# Nanobody replacements at the surface of a YugN-like protein

The nanobody covered a patch of β-strands and an adjoining loop on a YugN-like family protein from Paenibacillus. The strands presented aromatic side chains among charged ones, and the loop carried a phenylalanine and a proline. All structures were computed rather than measured, so every effect on binding is a prediction.

Target sequence: MIIENSGLNGMTSELSHLDESAEKLGFVRWQWEYYRATYDLKLEDRTNREDYFLRFNVRAIEGKLESSHAVLQVESVYIGRATFPHGLDYESQIPQPILNAANARLQELKKLLA

Starting binder sequence: QLQLQESGPGLVKPSETLSLTCTVSGGSIIGGGTILGWIRQPPGKGLEWIGHIYIRRWTFYNPSLENRVTISVDTSKNQFSLKLSSVTAADTAVYYCARREQIFGTGSSTYVRGQGTLVTVSS

Structure prediction before any mutation:
């Protein structure tokens, strides 16, 4: 599920500030090339024993992800059900409590980056 | 060429802990969106997922095993491990380690599995 109305798409931040802000909210960054990274947050549905990942992707628009002063831009925000080892399922329905928790985290991140 | 190799005792006594190590060569376990996991195949049966660890942070276990299983990573040795406690004859199987790398944005992944190692639980 793509979250198109988070208000985060296109926002920019220095890497050091984005990492600090995202880490406060429980996100973990992983990198798959010099100029792009993904931030993941696990959201647990204890009632149904399912896990979901709230994810946003970033791209370096200045510098490289090796530099704390690189400027990153948020490209996309989405949430998926964990189906490991097969990856994330973006087509399954997301429980409303999980969507509420995700949106709350995205609004807190938006405040920290503003 | 990324390769995975299981190691550990082939014979384990009932009630003891099964302990296996997966050594990764030809690549690092600390890069990318890595999923490091274990599967097994009991004699004459299909593959059974045991569990995995995502980006060295979040663990996921088969609910039927979750009270007995621990997966851990040693980045300095480029290894990850399985511990399965309180084993019984039902835990006799060929055990495989596996690595999957998450590819950006698509849910696509690359998959590498070890050759497997037989672990027999017997008195």
């Amino acid at each position: 599920m793509i979250i198109e109305n988070s208000g985060l798409n296109g926002m920019t931040s220095e890497l050091s500030h984005l990492d600090e802000s995202a880490e406060k909210l429980g996100f973990v960054r992983w990198q798959w090339e010099y100029y792009r990274a993904t931030y993941d947050l696990k959201l647990e549905d204890r009632t149904n024993r399912e896990d979901y990942f709230l994810r946003f992707n970033v791209r370096a628009i200045e510098g490289k992800l090796e530099s704390s002063h690189a400027v990153l831009q948020v490209e996309s925000v989405y949430i998926g059900r964990a189906t490991f080892p097969h990856g994330l399922d973006y087509e399954s329905q997301i429980p409303q409590p999980i969507l509420n928790a995700a949106n709350a985290r995205l609004q807190e991140l938006k405040k920290l980056l503003a | 060429q990324l390769q995975l190799q299981e190691s550990g005792p082939g014979l384990v006594k009932p009630s003891e802990t099964l302990s296996l190590t997966c050594t990764v060569s030809g690549g690092s376990i600390i890069g990318g969106g890595t999923i490091l996991g274990w599967i097994r195949q009991p004699p004459g049966k299909g593959l059974e997922w045991i569990g995995h660890i995502y980006i060295r942070r979040w663990t996921f276990y088969n609910p039927s095993l979750e009270n007995r299983v621990t997966i851990s990573v040693d980045t300095s040795k480029n290894q990850f491990s399985l511990k399965l406690s309180s084993v019984t004859a039902a835990d006799t199987a060929v055990y495989y380690c596996a690595r999957r790398e998450q590819i950006f944005g698509t849910g696509s992944s690359t998959y590498v599995r070890g050759q497997g190692t037989l672990v027999t639980v017997s008195s």

Numbering ran sequentially along each chain, not by an antibody scheme. All replacements were in the binder. Each mutant was built on and compared with the reference, the best design up to that point, which was initially the starting binder.

## 1. p.Gly32Phe + p.Trp58Tyr + p.Phe104Leu

Gly32 in CDR1 grazed target Trp30 and Gln31, and Phe104 in CDR3 rested on target Trp32 and Asn57. Binder Trp58, in CDR2, spanned target Val28, Asp40, Leu41, Lys42 and Phe53. The mutant was a poorer predicted binder and could not be placed reliably. Tyrosine may have covered less of the strands than tryptophan, although the replacements were not separated.

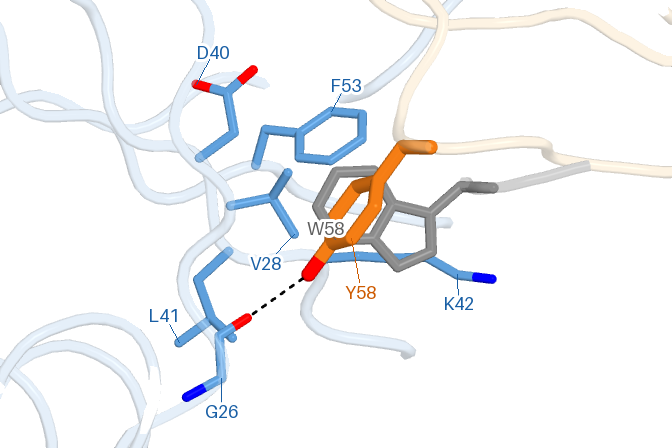
The p.Trp58Tyr site, with the old side chain gray, the new one orange and target residues, including Val28, Lys42 and Phe53, blue. Here and below, any dashes link polar atoms that lie close in one sampled model; the text follows the consensus of the predictions, so the two can differ.

## 2. p.Arg57Phe + p.Gly105Ile

Binder Arg57 lay against target Val28, while binder Gly105 just reached target Tyr78. The predicted effect was negative, and the binding geometry was uncertain. A branched side chain at 105 could have restricted the CDR3 backbone, or a rigid ring could have fitted less well than flexible arginine.

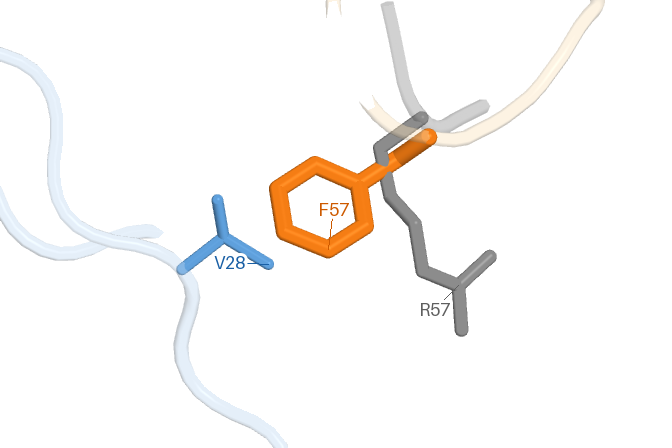
The p.Arg57Phe replacement, overlaid on the reference pose beside target Val28.

## 3. p.Ile35Phe + p.Phe60Thr

Binder Ile35 and Phe60 both contacted target Phe84, and Phe60 also met target Lys42, Asp51 and Phe53. This mutant was predicted to bind worse, with no dependable pose. Threonine was probably too short to bridge the strands and loop, and a ring at 35 may have added crowding.

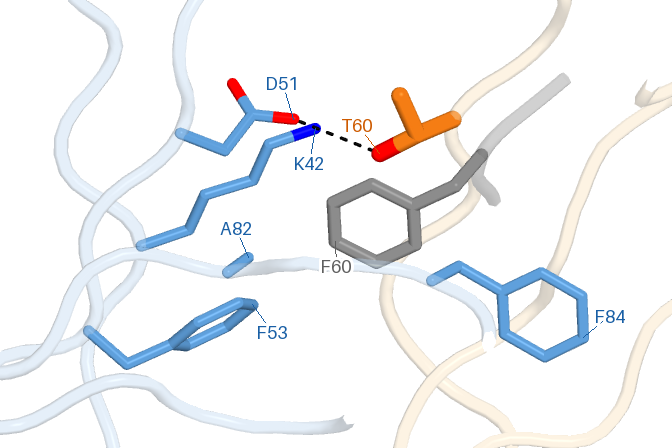
The p.Phe60Thr site with target Lys42, Asp51, Phe53 and Phe84.

## 4. p.Arg100Ala + p.Phe104Met

Binder Arg100 pressed against target Pro85 and hydrogen-bonded to its backbone, while binder Phe104 contacted target Trp32 and Asn57. The mutant was a better predicted binder and became the reference.

The new side chains made only light contact, Ala100 with target Pro85 and Met104 with target Trp30 and Thr38. However, hydrogen bonds appeared elsewhere in CDR3: Gln102 to target Arg55, Ser109 to the backbone of target Pro85, and Gly107 to target Leu88 through both backbones. Removing the long arginine may have let CDR3 settle along the target loop, but neither replacement was tested alone.

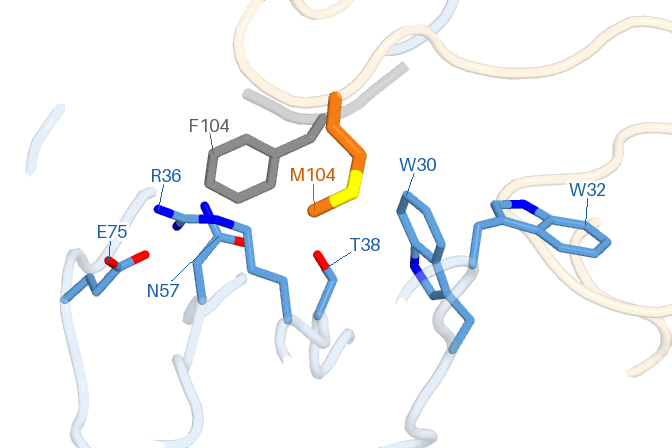
The p.Phe104Met site with target Trp30, Trp32, Thr38 and Asn57.

## 5. p.Ile30Thr + p.Gly33Leu

In CDR1, Ile30 had no persistent target contact and Gly33 brushed target Trp30. The predicted effect was strongly negative, and no reliable complex emerged. Such sparse contacts did not explain the loss, though leucine may have disturbed a loop shape that depended on glycine.

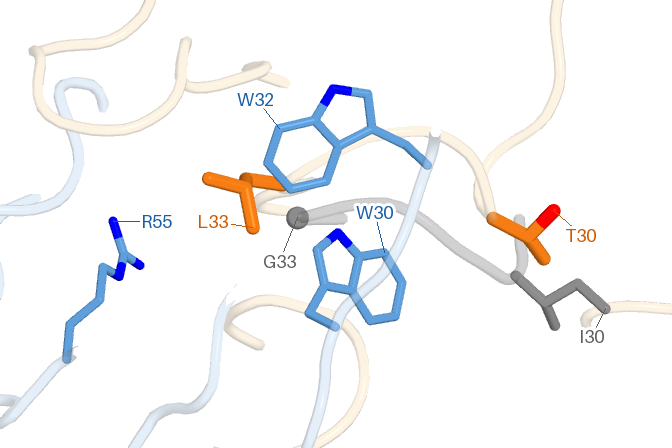
The p.Ile30Thr + p.Gly33Leu sites with target Trp30, Trp32 and Arg55.

## 6. p.Gly31Asp + p.Gly32Glu + p.Phe60Trp

Binder Gly31 had no steady partner, Gly32 skimmed target Trp30 and Gln31, and binder Phe60 rested on target Asp51, Phe53 and Phe84. The mutant was predicted to bind far worse, and its placement was unresolved. Adjacent acidic residues might have distorted CDR1, and tryptophan might have outgrown the space at 60.

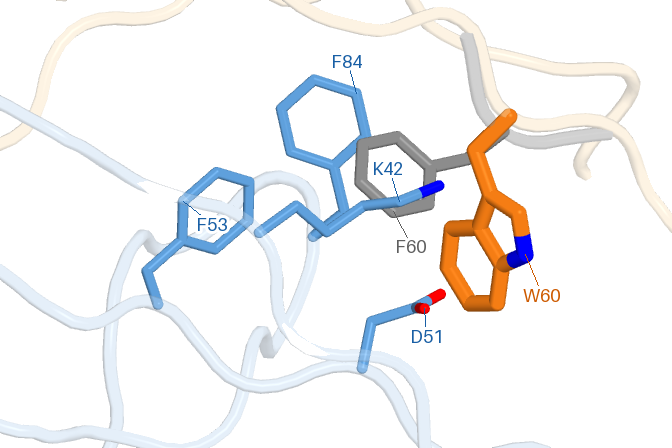
The p.Phe60Trp replacement, overlaid on the reference pose with target Asp51, Phe53 and Phe84.

## 7. p.Tyr54Thr + p.Ile55Asn

Binder Tyr54 hydrogen-bonded to target Trp30, Asp40 and Arg55 and leaned on target Phe53. Its neighbour Ile55 covered target Val28 and Trp30. The result was a much poorer predicted binder without a trustworthy pose. Small polar side chains probably left this largely hydrophobic part of the strands uncovered.

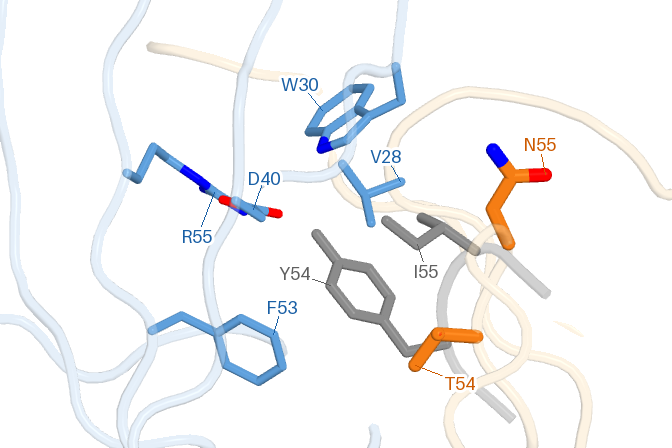
The p.Tyr54Thr + p.Ile55Asn pair, overlaid on the reference pose with target Val28, Trp30, Asp40, Phe53 and Arg55.

## 8. p.Gly31Tyr + p.Gly32Val

Of these CDR1 glycines, only Gly32 made even light contact, with target Trp30 and Gln31. Predicted binding was much worse, and the new contacts could not be assigned. Glycine permits backbone angles that branched residues such as valine disfavor, so loop strain was a plausible cause.

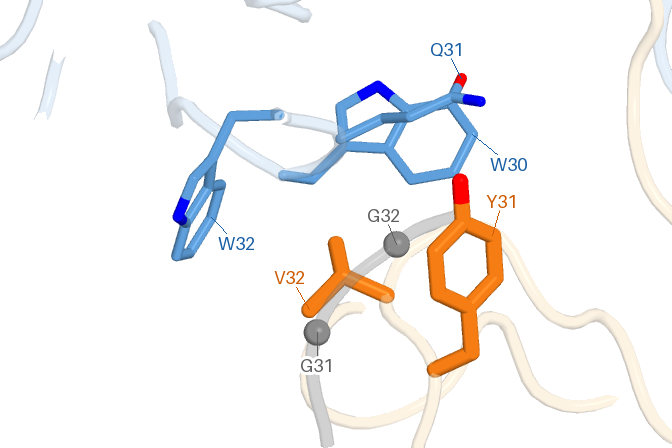
The p.Gly31Tyr + p.Gly32Val sites with target Trp30, Gln31 and Trp32.

## 9. p.Ile30Val + p.Gly33Ala + p.Tyr54Gly

Binder Ile30 lacked a steady contact and Gly33 grazed target Trp30, whereas binder Tyr54 engaged target Trp30, Asp40, Phe53 and Arg55. The replacements had a large negative predicted effect and left the pose uncertain. Removing the tyrosine side chain was the most drastic change, though the modest CDR1 replacements could also have contributed.

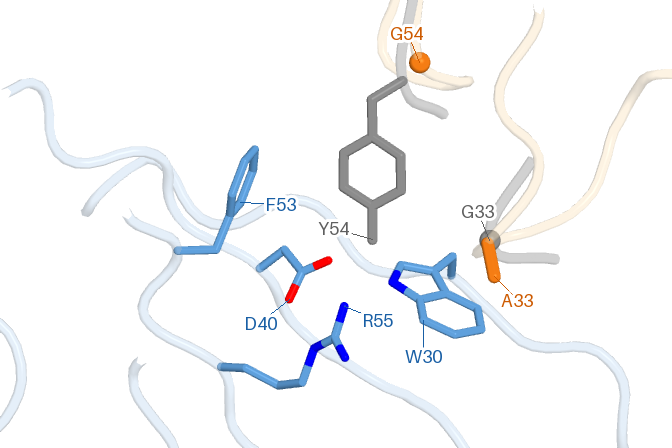
The p.Gly33Ala + p.Tyr54Gly pair, overlaid on the reference pose with target Trp30, Asp40, Phe53 and Arg55.

## 10. p.Phe60Asn + p.Gly107Tyr

Binder Phe60 sat against target Asp51, Phe53 and Phe84, and binder Gly107 shared a backbone hydrogen bond with target Leu88. The mutant was a poorer predicted binder whose orientation remained unclear. Asparagine offered less nonpolar surface, and tyrosine may have disrupted the close approach of the backbones.

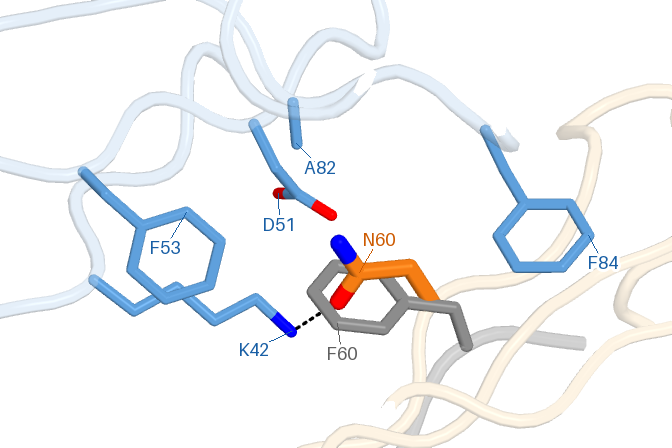
The p.Phe60Asn site with target Asp51, Phe53 and Phe84.

## 11. p.Gly31Ala + p.His52Phe + p.Trp58Tyr

Binder Gly31 had no regular partner and His52 touched target Phe84. Binder Trp58 lay across target Val28, Asp40, Leu41, Lys42 and Phe53. This combination was predicted to bind far worse and gave no credible pose. Keeping aromatic rings was not sufficient here, perhaps because ring size or polarity mattered. As in mutant 1, the effect of Tyr58 was not isolated.

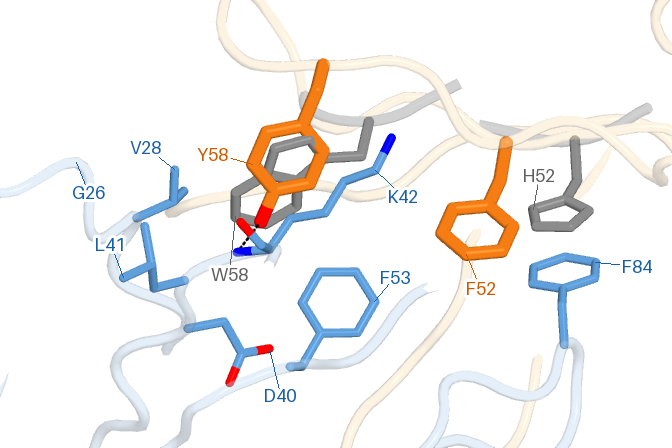
The p.His52Phe + p.Trp58Tyr sites with target Val28, Lys42, Phe53 and Phe84.

## 12. p.Gly31Ala + p.Gly32His + p.Gly33Tyr

The CDR1 glycine run met the target only lightly, Gly32 at target Trp30 and Gln31 and binder Gly33 at the same tryptophan. The predicted effect was strongly negative, with no well-defined complex. The added side chains may have lacked room or forced the loop into another shape.

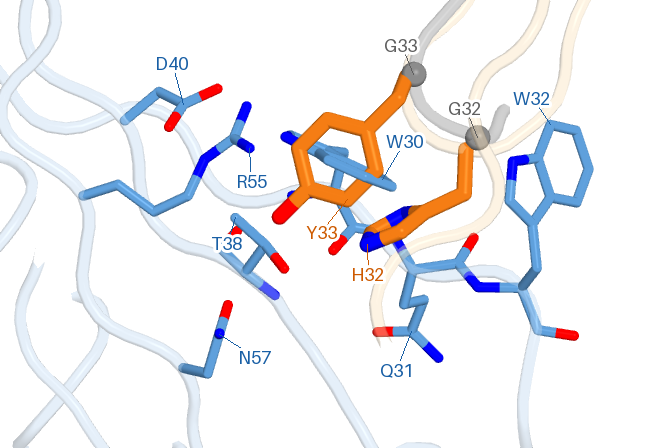
The p.Gly32His + p.Gly33Tyr pair, overlaid on the reference pose with target Trp30, Gln31 and Trp32.

## 13. p.Gly32Tyr + p.Ser109Val

Binder Gly32 brushed target Trp30 and Gln31. Binder Ser109 hydrogen-bonded to the backbones of target Pro85 and His86, also pairing with the latter through its own backbone. The mutant was a far poorer predicted binder and could not be positioned with confidence. Loss of the serine hydroxyl, added bulk in CDR1, or both could have been responsible.

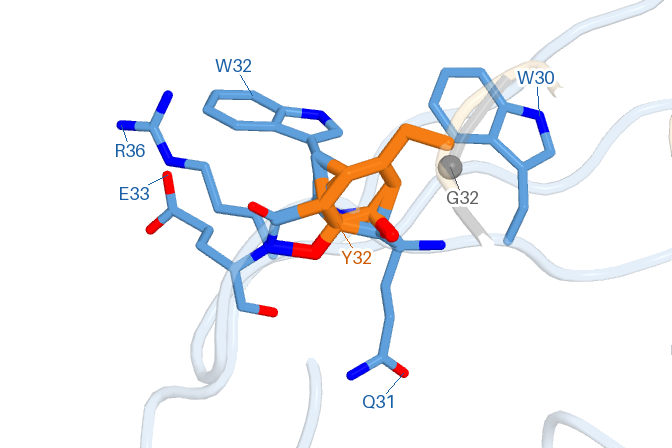
The p.Gly32Tyr site with target Trp30, Gln31 and Trp32.

## 14. p.Leu36Tyr + p.Gln102Glu + p.Met104Phe

Binder Leu36 had no stable target contact, and Gln102 hydrogen-bonded to target Arg55. Binder Met104 lightly touched target Trp30 and Thr38. The predicted effect was positive, and all three replacements entered the reference.

The pose shifted. Glu102 formed a salt bridge with target Arg55, a hydrogen bond to target Trp30 and a backbone hydrogen bond with target Gln31. The restored Phe104 nestled against target Gln31, Trp32, Glu33, Arg36, Ala37 and Thr38, while binder Tyr36 only grazed target Phe84. Binder Ile35 and Tyr54 gained packing against target Trp30, as did framework Trp49 against target Phe84, but Tyr54 lost its hydrogen bonds to the target. Charge pairing and broader aromatic packing probably outweighed that loss, although no single replacement could be credited.

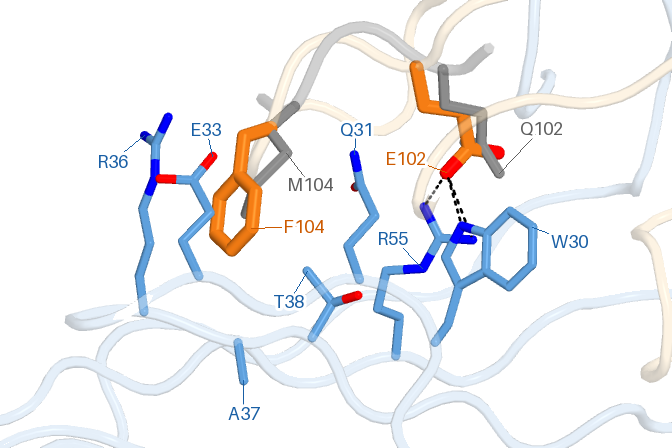
The p.Gln102Glu + p.Met104Phe sites with target Trp30, Gln31, Arg36 and Arg55.

## 15. p.Thr34Tyr + p.Ala98Met

Binder Thr34 just reached target Trp30, and binder Ala98 contacted target Phe84. The mutant was predicted to bind better and was carried forward as the reference.

Met98 lay against both Phe84 and Pro85 of the target, whereas Tyr34 still only skimmed target Trp30. Binder Gly105 gained a backbone hydrogen bond with target Gln31. The longer, flexible methionine may have filled space beside the nonpolar part of the target loop, though a contribution from Tyr34 was not excluded.

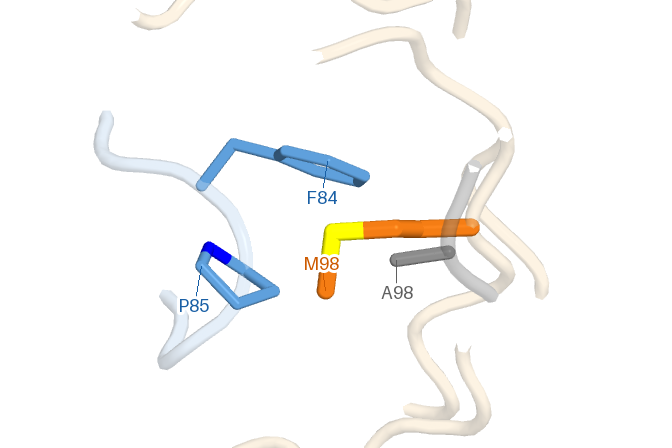
The p.Ala98Met site with target Phe84 and Pro85.

## 16. p.Phe60Tyr + p.Met98Tyr

Binder Phe60 now contacted target Lys42, Asp51, Phe53 and Ala82, and binder Met98 covered target Phe84 and Pro85. The double tyrosine mutant was a much poorer predicted binder, lacking a reliable pose. A rigid ring may not have fitted where methionine could bend, and a hydroxyl at 60 may have been costly to bury.

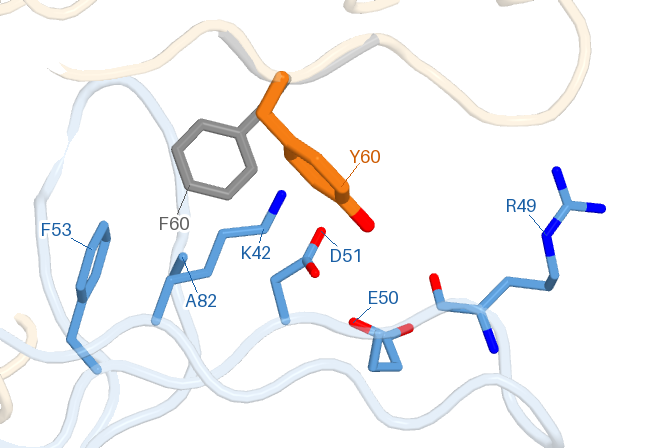
The p.Phe60Tyr replacement, overlaid on the reference pose with target Lys42, Asp51, Phe53 and Ala82.

## 17. p.His52Ile + p.Phe104Gln

Binder His52 met target Phe84, and binder Phe104 lay against target Gln31, Trp32, Glu33, Arg36 and Ala37. The predicted effect was large and negative.

In a shifted pose, Ile52 still contacted target Phe84, but Gln104 only brushed target Trp30, Trp32, Thr38 and Arg55. Binder Trp49 moved from target Phe84 to Pro85, binder Ile35 left target Trp30, and binder Arg57 lost its hydrogen bond to the backbone of target Arg29. Binder Tyr54 regained hydrogen bonds to target Asp40 and Arg55. Together with mutant 14, this suggested that packing mattered more than those bonds.

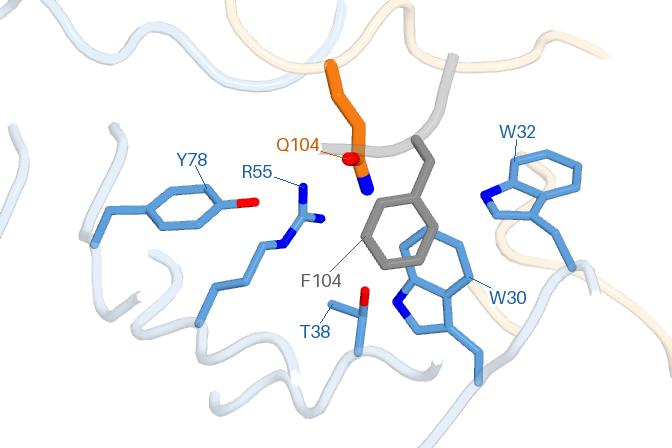
The p.Phe104Gln site, with the reference binder overlaid on the new pose, beside target Trp30, Trp32, Thr38 and Arg55.

## 18. p.Arg57Asp + p.Gly105Glu + p.Gly107Met

Binder Arg57 rested on target Val28 and Trp30 and bonded to the backbone of target Arg29. The CDR3 glycines made backbone hydrogen bonds, Gly105 with target Gln31 and Asn57, and Gly107 with target Leu88. The mutant was predicted to bind much worse, and its interface was undefined. Aspartate probably lacked the reach of arginine, and side chains at the glycine positions may have displaced CDR3.

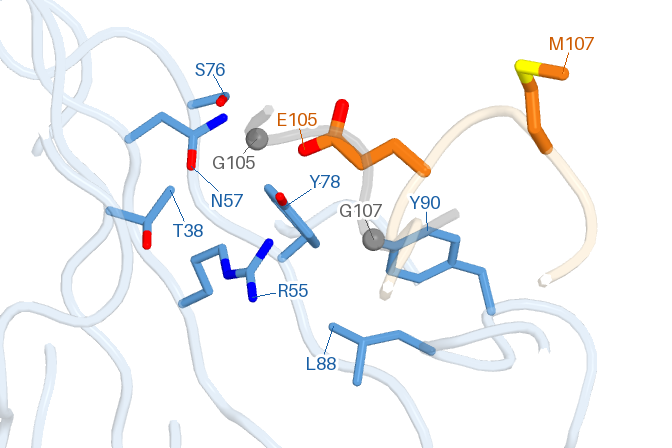
The p.Gly105Glu + p.Gly107Met pair, overlaid on the reference pose with target Asn57, Tyr78, Leu88 and Tyr90.

## 19. p.Tyr54Met + p.Ala100Phe + p.Tyr111His

Binder Tyr54 contacted target Trp30 and Phe53. In CDR3, Ala100 touched target Phe84 and Pro85, and Tyr111 touched target Pro85 and His86. The mutant was a far poorer predicted binder with no dependable placement. Phenylalanine at 100 may have crowded the target loop, while the other replacements may have reduced aromatic packing.

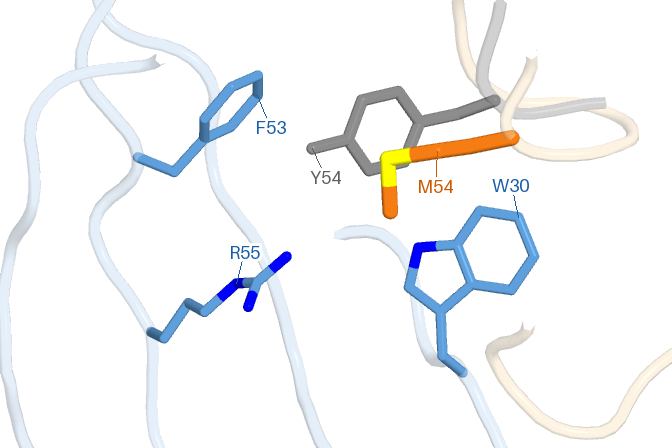
The p.Tyr54Met site with target Trp30, Phe53 and Arg55.

## Final design and predicted preferences

Mutant 15 was the best design overall. It differed from the start by p.Thr34Tyr + p.Leu36Tyr + p.Ala98Met + p.Arg100Ala + p.Gln102Glu and was a far better predicted binder, with moderate confidence in its modelled interface.

Final binder sequence: QLQLQESGPGLVKPSETLSLTCTVSGGSIIGGGYIYGWIRQPPGKGLEWIGHIYIRRWTFYNPSLENRVTISVDTSKNQFSLKLSSVTAADTAVYYCMRAEEIFGTGSSTYVRGQGTLVTVSS

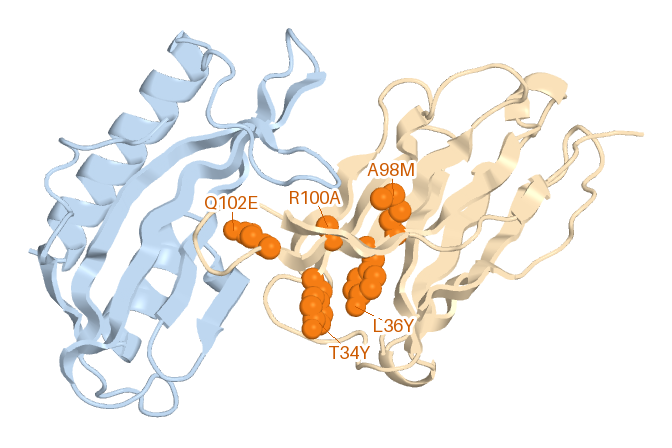
The final complex, with the target pale blue, the binder pale orange and side chains that differ from the start as orange spheres.

Because replacements always came in groups, preferences at single positions remained inferences. Over the target strands, the predictions favored aromatic binder residues: Tyr54, Trp58 and Phe60 around target Phe53, and Phe104 beside target Trp32 and Arg36. Acidic binder residues complemented target arginines, with Glu102 facing Arg55 and framework Glu66 facing Arg49, while the long binder Arg57 reached the target backbone.

Around target Phe84, Pro85 and His86, the predictions favored a flexible hydrophobic residue at binder position 98 and a small one at 100, supported by binder Ile35, Trp49, His52 and Tyr111. Binder Gly105, Thr106, Gly107 and Ser109 supplied backbone hydrogen bonds. The predictions disfavored combinations that added side chains to binder glycines 31–33, 105 or 107, altered the CDR2 aromatics, put rings at 98 or 100, or made position 104 polar.